# Substitutions in a helical minibinder against endoribonuclease YbeY

Target sequence, endoribonuclease YbeY: MKGADPDSFYSVSADVIIRDCEWFDVTGFEDGDIEQHIRGVLFLVLNYAGFLKHIHEVEVAVLLTDDGELEQLNHEFRHKNGPTNVLSFPSHEFSRDDFSSLPIQEDEKFFLGDVAISYQRISQESIEQTKTFKAHFTHILVHSFLHLLGYDHVEESDAEIMERVEISIMNSMGFKDPYLLEHVADTLQIKY

Starting binder, 63 residues: RVRRWSPEEAEEMLERLIERLERKRERVRRWREENGSDDEDARAVLQYRFAFYLLRRFLEELQ

Co-folded model of the target and the binder:
Amino acid sequence: MKGADPDSFYSVSADVIIRDCEWFDVTGFEDGDIEQHIRGVLFLVLNYAGFLKHIHEVEVAVLLTDDGELEQLNHEFRHKNGPTNVLSFPSHEFSRDDFSSLPIQEDEKFFLGDVAISYQRISQESIEQTKTFKAHFTHILVHSFLHLLGYDHVEESDAEIMERVEISIMNSMGFKDPYLLEHVADTLQIKY
Amino acid sequence: RVRRWSPEEAEEMLERLIERLERKRERVRRWREENGSDDEDARAVLQYRFAFYLLRRFLEELQ
Repeated sequence: MKGADPDSFYSVSADVIIRDCEWFDVTGFEDGDIEQHIRGVLFLVLNYAGFLKHIHEVEVAVLLTDDGELEQLNHEFRHKNGPTNVLSFPSHEFSRDDFSSLPIQEDEKFFLGDVAISYQRISQESIEQTKTFKAHFTHILVHSFLHLLGYDHVEESDAEIMERVEISIMNSMGFKDPYLLEHVADTLQIKY
Repeated sequence: RVRRWSPEEAEEMLERLIERLERKRERVRRWREENGSDDEDARAVLQYRFAFYLLRRFLEELQ
């Protein structure tokens, strides 16, 4: 078992707002599949982290947009310039092992947070890292959802823990280790 | 142009965005009471502002 009780009811939802039509034509997704993919990734992250032992109804919002909007949001909300691949807005301050104390009403939804993702950054980065768009997008989703759960990578030991969790979740979905360097020399020599 | 919403899809999404905004506003109120603070960069406040941003952007797309 991945931590969830298979006899329990779970409601995991992602409200997806698509602001750039290129997201509808993403390689590796059929029409309408991207929203279901996001929900599936969220479930796996929550299940792996043991969050679903405590909270059965969880929601996120995901804004699928472009570089221009992410640059604007990065400036407005982070006071930084330039494009970024993803911005995460957690609703609550967790540590990665501190879920058991949350008081939840039986019929309340828990808003985990919001995420905004740039199509162009994901596309460019997947080329640079020699990954499919789907693999890289999936990794960014896992990374973002872990941030909403209080994982971080400020300290090296925290980064190592977060990377191990990301690798485990990605592997469970059939993707390769997202931090694997197949050829260091090839990577350094080829800039796509 | 972004994807157009059916009237039913738009209404459902609007309801969810409004509900989300109201819950985040309540979270800001509780946070301020518990911490005695007006910090505009507090996580709860930033979350509320972004929820408002999402609602505003959605409404703009319905025009």

The site centred on target strands carrying Ile17, Ala61, Leu63, Phe89 and Phe111 alongside the acidic Asp15, Glu59 and Asp114. It was bordered by helical residues, including Glu69, Leu73, Glu76 and Phe77, by the stretch from Pro90 to Glu93, and by Arg19 in a loop. The binder faced this surface with two helices.

All structures were computed, and every statement about binding is a prediction, not a measurement. Each variant was made from the baseline, the best design up to that point, and compared with it.

## F50W

With F50W in place, the binder was predicted to bind worse. Binder Phe50, on helix 2, had nestled among target Leu73, Phe77, Phe89 and Asp114, whereas the tryptophan variant could not be placed reliably on the target. The larger indole ring probably did not fit this mostly hydrophobic pocket. Phe50 was kept.

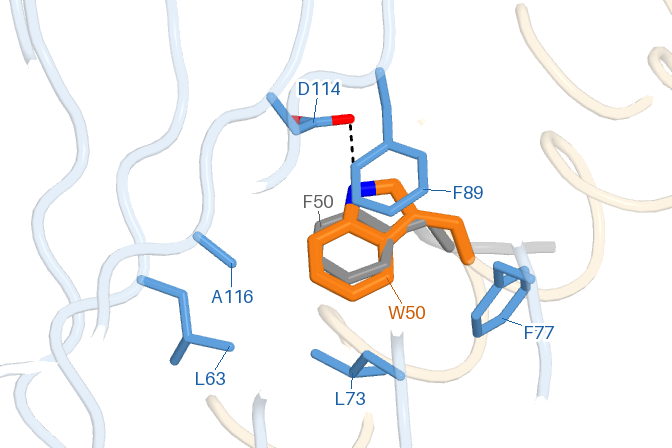
F50W near target Leu73, Phe77, Phe89 and Asp114, with the old side chain gray, the new one orange and target residues blue. Here and below, any dashes link polar atoms that lie close in one sampled model; only those that persist from model to model count as bonds in the text.

## R16L/K24L/Q47P

The modelled complex with R16L/K24L/Q47P was less tight than the baseline, and its arrangement was uncertain. On binder helix 1, Arg16 and Lys24 had formed salt bridges with target Asp15 and Asp114, which leucines cannot make. Binder Gln47 had rested against target Pro90 and Ser91, and a proline there could distort helix 2. Any of these might have caused the loss, and none was kept.

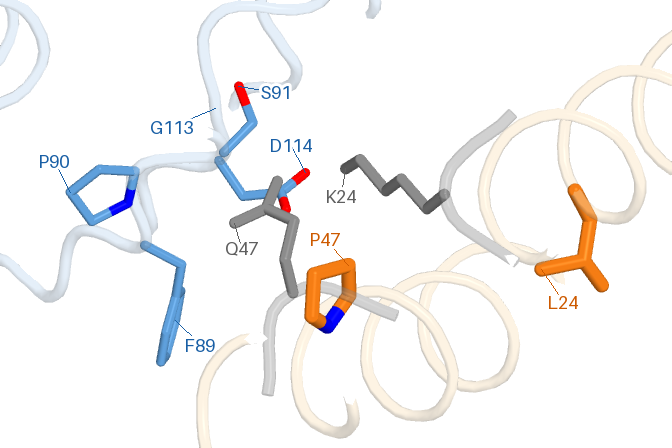
Q47P and K24L near target Phe89, Pro90, Ser91 and Asp114.

## R57M

The R57M variant was predicted to bind better. Binder Arg57, on helix 2, had made a salt bridge with target Glu69 but also lay against the like-charged target Arg19. Methionine gave up the bridge and retained the contact with Arg19, suggesting that relief from repulsion outweighed the lost ion pair. R57M entered the baseline.

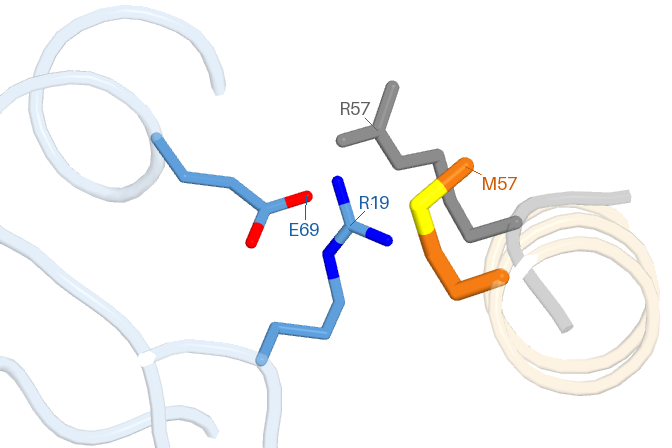
R57M with target Arg19 and Glu69.

## R23Y

Edited by R23Y, the binder was expected to bind about as strongly as before. Binder Arg23, on helix 1, had leaned against target Phe111. Tyrosine preserved that contact and added a hydrogen bond to target His92, while binder Lys24 gained one to target Ser91. The extra bonds brought no clear advantage, so Arg23 stayed.

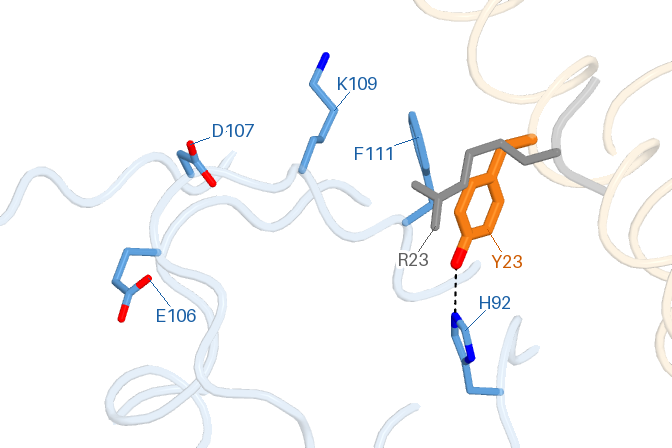
R23Y near target His92, Lys109 and Phe111.

## R1Q/M13F/E61D

With R1Q/M13F/E61D, predicted binding was worse. Binder position 1 only grazed target Phe24 with either side chain. On helix 1, Phe13 kept the methionine's contact with target Asp15 and also reached Ile17. On helix 2, Asp61 retained the salt bridge to target Arg19 but lost the packing that the longer glutamate had supplied. That loss may have mattered, although the substitutions were not separated. The baseline was unchanged.

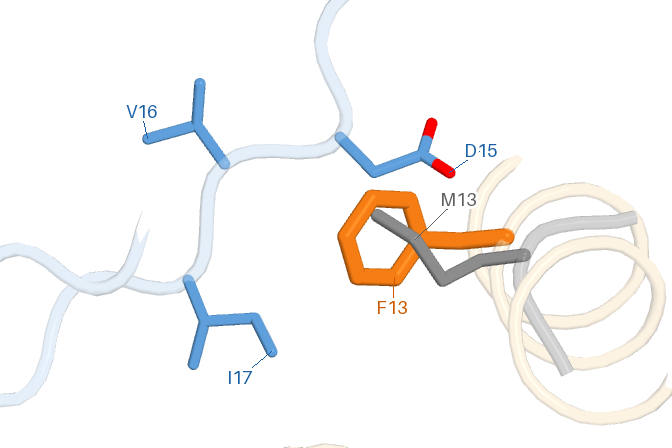
M13F beside target Asp15, Val16 and Ile17.

## R20Q

The R20Q complex was computed to be less tight than the baseline. From helix 1, binder Arg20 had formed salt bridges with target Asp15, Glu59 and Asp114 while lying against Phe111. Glutamine only touched and hydrogen-bonded to Asp15, and the binder shifted. Binder Arg23 picked up target Glu59 and binder Leu46 met Phe89, but binder Leu54 left Asp114. This acidic cluster appeared to need a positive charge, and Arg20 was retained.

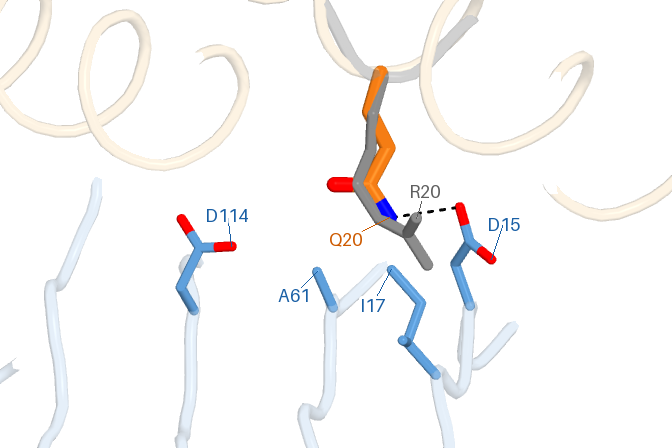
R20Q near target Asp15, Ile17, Ala61 and Asp114, with the old binder laid onto the new pose.

## R1M/R27H/E61K

The R1M/R27H/E61K variant was predicted to bind far worse, with no dependable model of the complex. Binder Arg1 had only brushed target Phe24, while Arg27 on helix 1 had hydrogen-bonded to the backbone of target Ser91. E61K put a positive charge where a glutamate had paired with target Arg19. That reversal was a plausible cause, though it was not tested alone. All three were discarded.

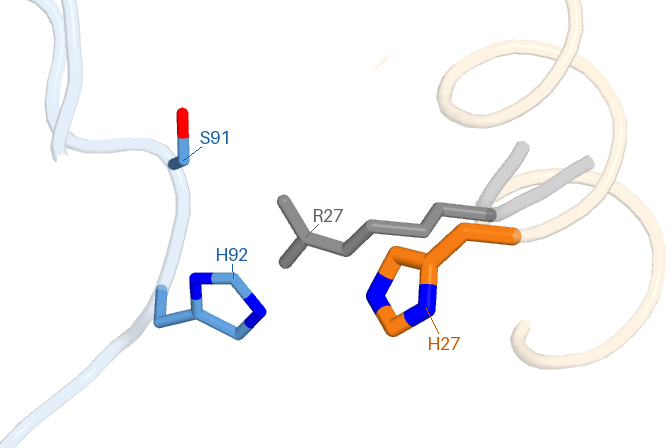
R27H near target Ser91 and His92, with the variant laid onto the earlier design's pose.

## R1H

After R1H, the binder was expected to bind just as strongly. The arginine at the binder's N-terminus had made only glancing contact with target Phe24, and histidine made no consistent contact at all. This position seemed to contribute little, and the baseline stood.

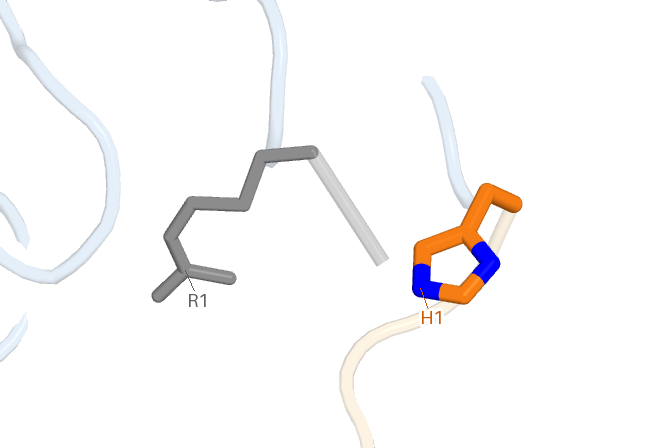
R1H, with the old binder laid onto the new pose and no target residue close enough to be drawn.

## R3E/R23S/Y53F

With R3E/R23S/Y53F, predicted binding was far worse and the binder's placement became unreliable. Binder Arg3, in the N-terminal loop, had touched target Phe24 and paired with Glu35, which a glutamate would tend to repel. Binder Ser23 offered little surface for target Phe111. On helix 2, Tyr53 had lain against target Glu69 and Leu73, and Y53F removed the hydroxyl that bonded to Glu69. The individual costs remained unknown, and the set was dropped.

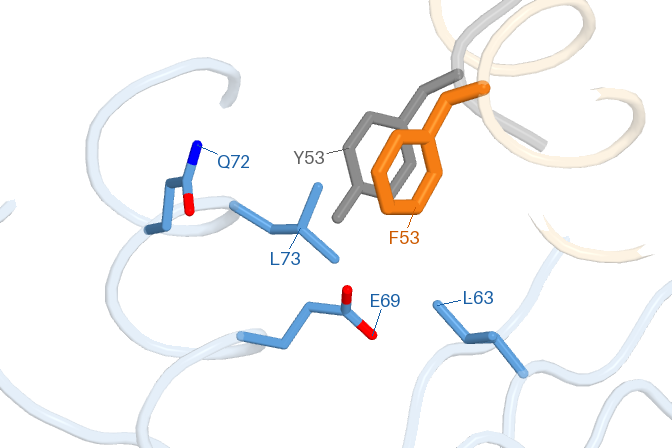
Y53F near target Leu63, Glu69, Gln72 and Leu73.

## Q47Y

The Q47Y complex was predicted to be far weaker than the baseline, and no trustworthy binding arrangement emerged. Binder Gln47 had fitted against target Pro90 and Ser91, with a hydrogen bond to the Pro90 backbone. So close to the target's main chain, there was probably no room for an aromatic ring. The substitution was not kept.

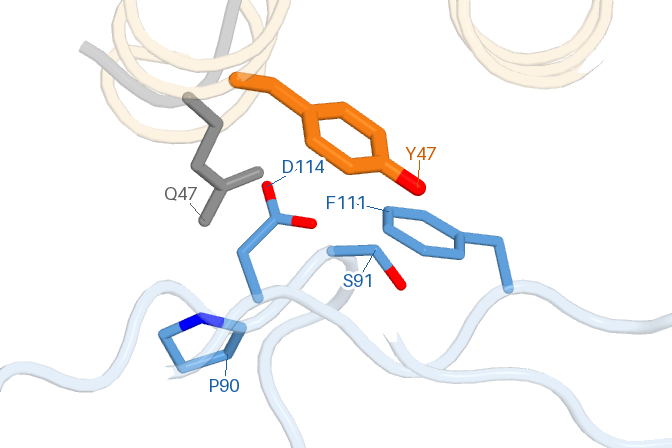
Q47Y near target Pro90, Ser91, Phe111 and Asp114.

## R23E/F50Y/L54Q

The R23E/F50Y/L54Q variant was computed to bind far worse and could not be positioned with any certainty. R23E reversed the charge beside target Phe111, and F50Y brought a hydroxyl to the pocket lined by target Leu73, Phe77 and Phe89. L54Q made a helix 2 residue polar where it had covered target Ile17, Leu63 and Asp114. Burying polar groups against hydrophobic surface was a likely penalty, but no single substitution could be blamed. None was retained.

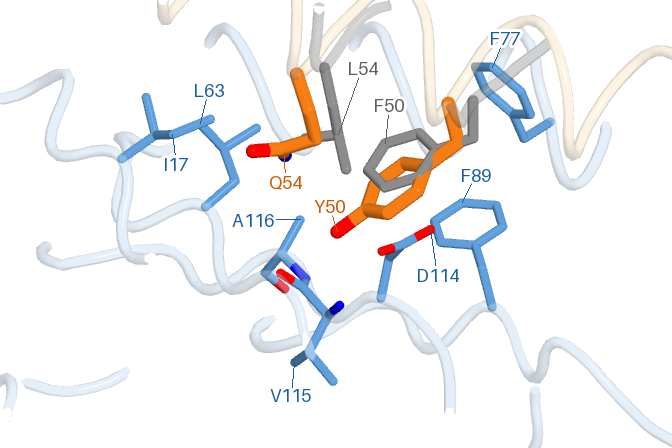
F50Y and L54Q near target Ile17, Leu63, Phe77 and Phe89, with the variant laid onto the earlier design's pose.

## E19W

Edited by E19W, the binder was expected to bind less strongly. Both glutamate and tryptophan at this helix 1 position touched target Phe111. In the variant, however, binder Arg20 lost its salt bridges to target Asp15 and Glu59, and binder Arg23 came away from Phe111. The bulky ring may have displaced these neighbours. Glu19 remained.

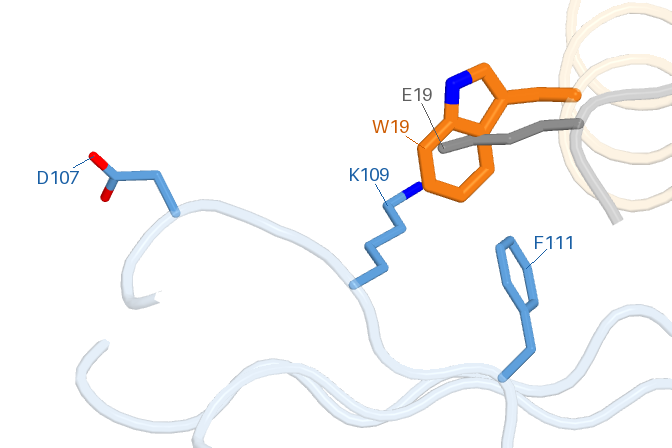
E19W near target Asp107, Lys109 and Phe111.

## Q47A

With Q47A in place, predicted binding improved. Alanine gave up the glutamine's hydrogen bond to target Pro90 and only skimmed Phe89, Pro90 and Ser91. Binder Met13 and Met57 both gained contact with target Ile17. Meanwhile, binder Arg27 lost its bond to target Ser91, and binder Glu60 and Glu61 lost a salt bridge and packing, respectively, with target Arg19.

A small, helix-favouring residue may have let the binder settle more comfortably, which would also fit the result with tyrosine. Q47A joined R57M in the baseline.

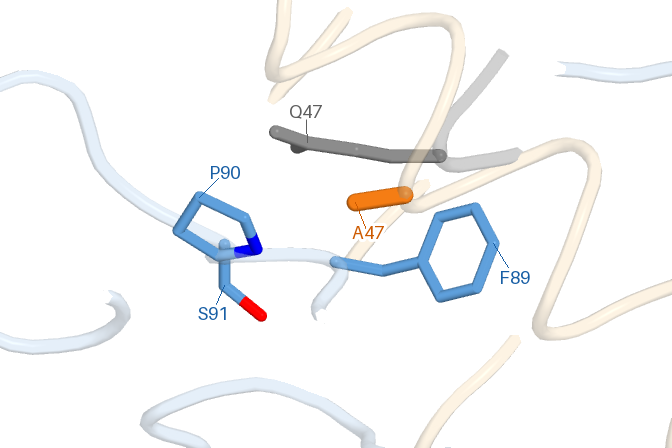
Q47A beside target Phe89, Pro90 and Ser91.

## V2Y/R20K/A51S

The modelled V2Y/R20K/A51S complex was about as tight as the baseline. Binder Lys20 preserved the salt bridges to target Asp15 and Glu59 and the contact with Phe111, but lost the arginine's contacts with Ala61 and the Val60 backbone. Binder Tyr2 reached target Phe24 and Ser51 grazed Asp114, where neither predecessor had made steady contact. Binder Phe58 also met target Ile17. Lysine thus seemed an adequate positive charge in this combination, but the baseline was not replaced.

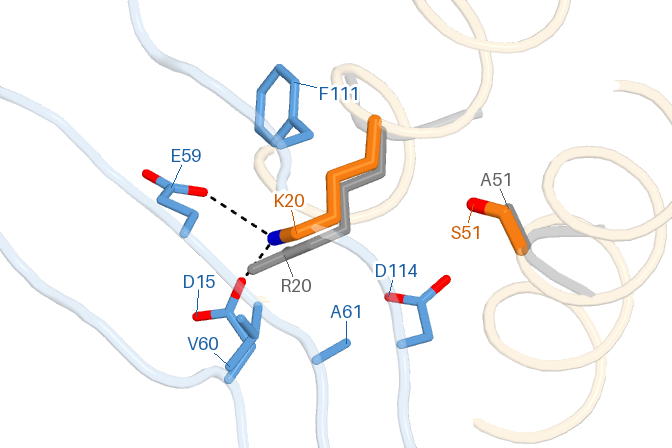
R20K and A51S near target Asp15, Glu59, Phe111 and Asp114.

## Y48I

The Y48I variant was predicted to bind far worse. Neither side chain at this helix 2 position made lasting contact with the target. Binder Asp41 lost a hydrogen bond to target His79 and binder Arg27 gained contact with target Phe110, but these changes did not explain so large a drop. Tyr48 may have supported the binder's own fold, and it was kept.

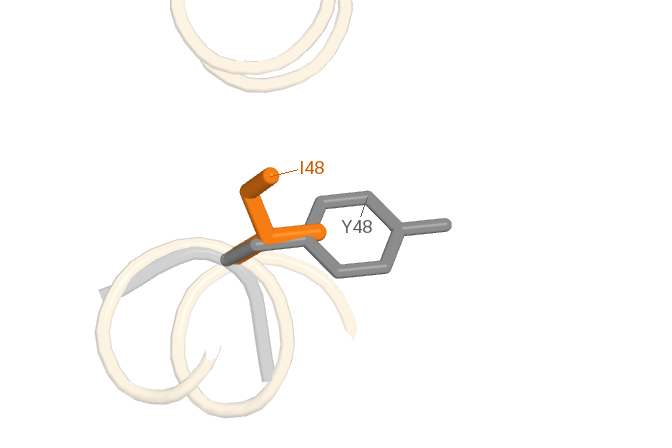
Y48I, with no target residue close enough to be drawn.

## L46Q

After L46Q, the binder was expected to bind about as strongly. Binder Leu46, on helix 2, had only brushed target Phe77 and Phe89. Glutamine did the same and also grazed Arg78. This rim position apparently tolerated a polar group without benefiting from it, so Leu46 stayed.

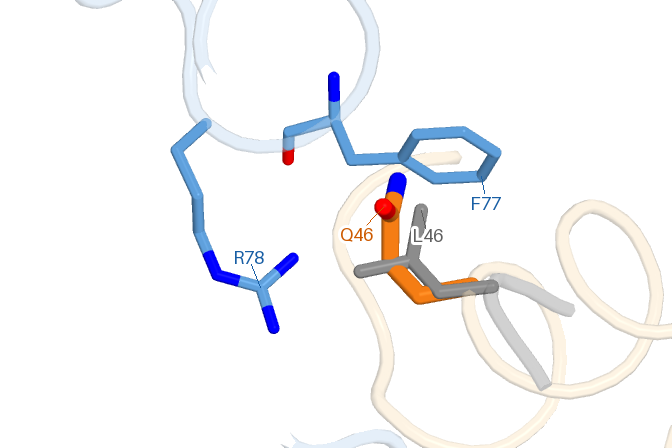
L46Q near target Phe77 and Arg78.

## L17F/A51S/R56E

With L17F/A51S/R56E, the binder was predicted to bind better. On helix 1, Leu17 had touched only target Ile17, whereas phenylalanine spread across Asp15, Ile17 and Ala61. Binder Ser51 lightly touched target Asp114, and position 56 had no steady target contact before or after.

Binder Arg27 regained its bond to target Ser91, binder Glu60 paired again with Arg19, and binder Asp41 settled against His79. Binder Met13 and Met57 left target Ile17, and binder Arg20 left Ala61. Fuller coverage of the strands by Phe17 was a plausible source of the gain, but it was not isolated. All three substitutions entered the baseline.

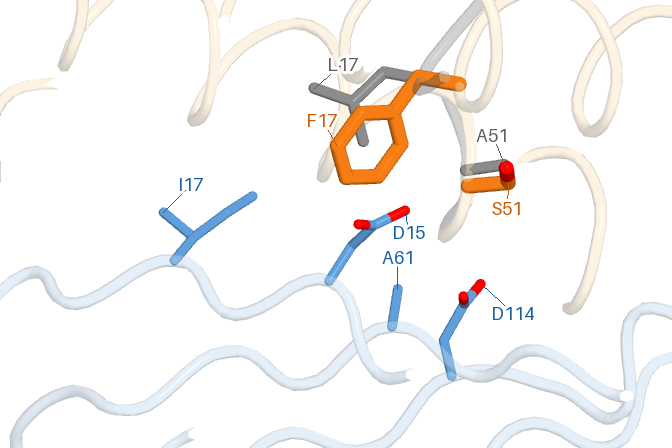
L17F and A51S near target Asp15, Ile17, Ala61 and Asp114.

## R27A/A47S/M57E

The R27A/A47S/M57E complex was computed to be about as tight as the baseline. Binder Ala27 lost the bond to target Ser91, and Ser47 remained in light contact around target Pro90. Binder Glu57 added a salt bridge to target Arg19 but sat near the like-charged Glu69, mirroring the conflict seen with arginine. Elsewhere, binder Lys24 and Ser51 gained hydrogen bonds to target Ser91 and Asp114, respectively, and binder Arg43 met Pro90. Gains and losses may have cancelled, and the baseline was retained.

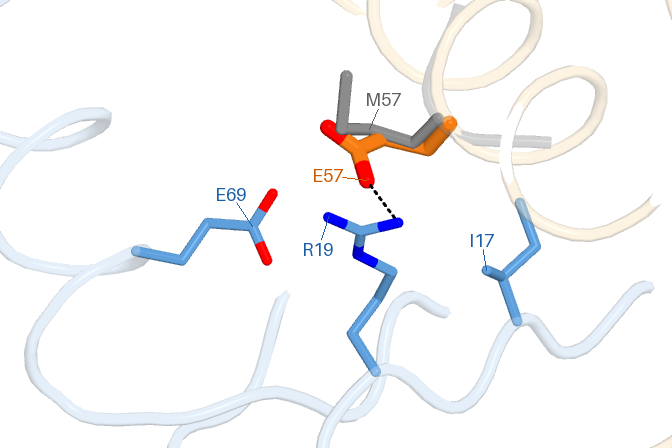
M57E with target Ile17, Arg19 and Glu69.

## What the predictions favoured against YbeY

The best design carried L17F/Q47A/A51S/R56E/R57M. It was predicted to bind far better than the starting binder, with a confidently modelled interface.

Final sequence: RVRRWSPEEAEEMLERFIERLERKRERVRRWREENGSDDEDARAVLAYRFSFYLLEMFLEELQ

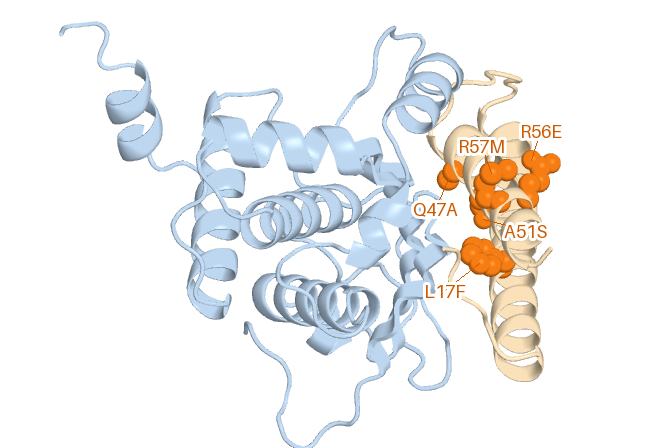
The whole final complex, with the target pale blue, the binder pale orange and side chains that differ from the start as orange spheres.

The predictions favoured positive charge on binder helix 1, facing target Asp15, Glu59 and Asp114. Arg20 had the clearest support, with Arg16 and Lys24 bridging alongside it. Hydrophobic contact came from binder Phe17, Leu54 and Phe58 over target Ile17, Ala61 and Leu63, and from binder Phe50 among target Leu73, Phe77 and Phe89.

Binder position 47 did best with a small side chain, and position 57 was well served by neutral methionine between the opposite charges of target Arg19 and Glu69. The best model also paired binder Glu60 and Glu61 with target Arg19, Tyr53 with Glu69, Arg49 with Glu76 and Arg3 with Glu35, although none of these was tested alone.

The predictions argued against bulky replacements at binder positions 19, 47 and 50, against neutralising position 20, and against replacing Tyr48 with isoleucine despite its lack of target contact. Less certainly, because they appeared only in combinations, they disfavoured polar groups at positions 50 and 54 and charge reversals at positions 3, 23 and 61.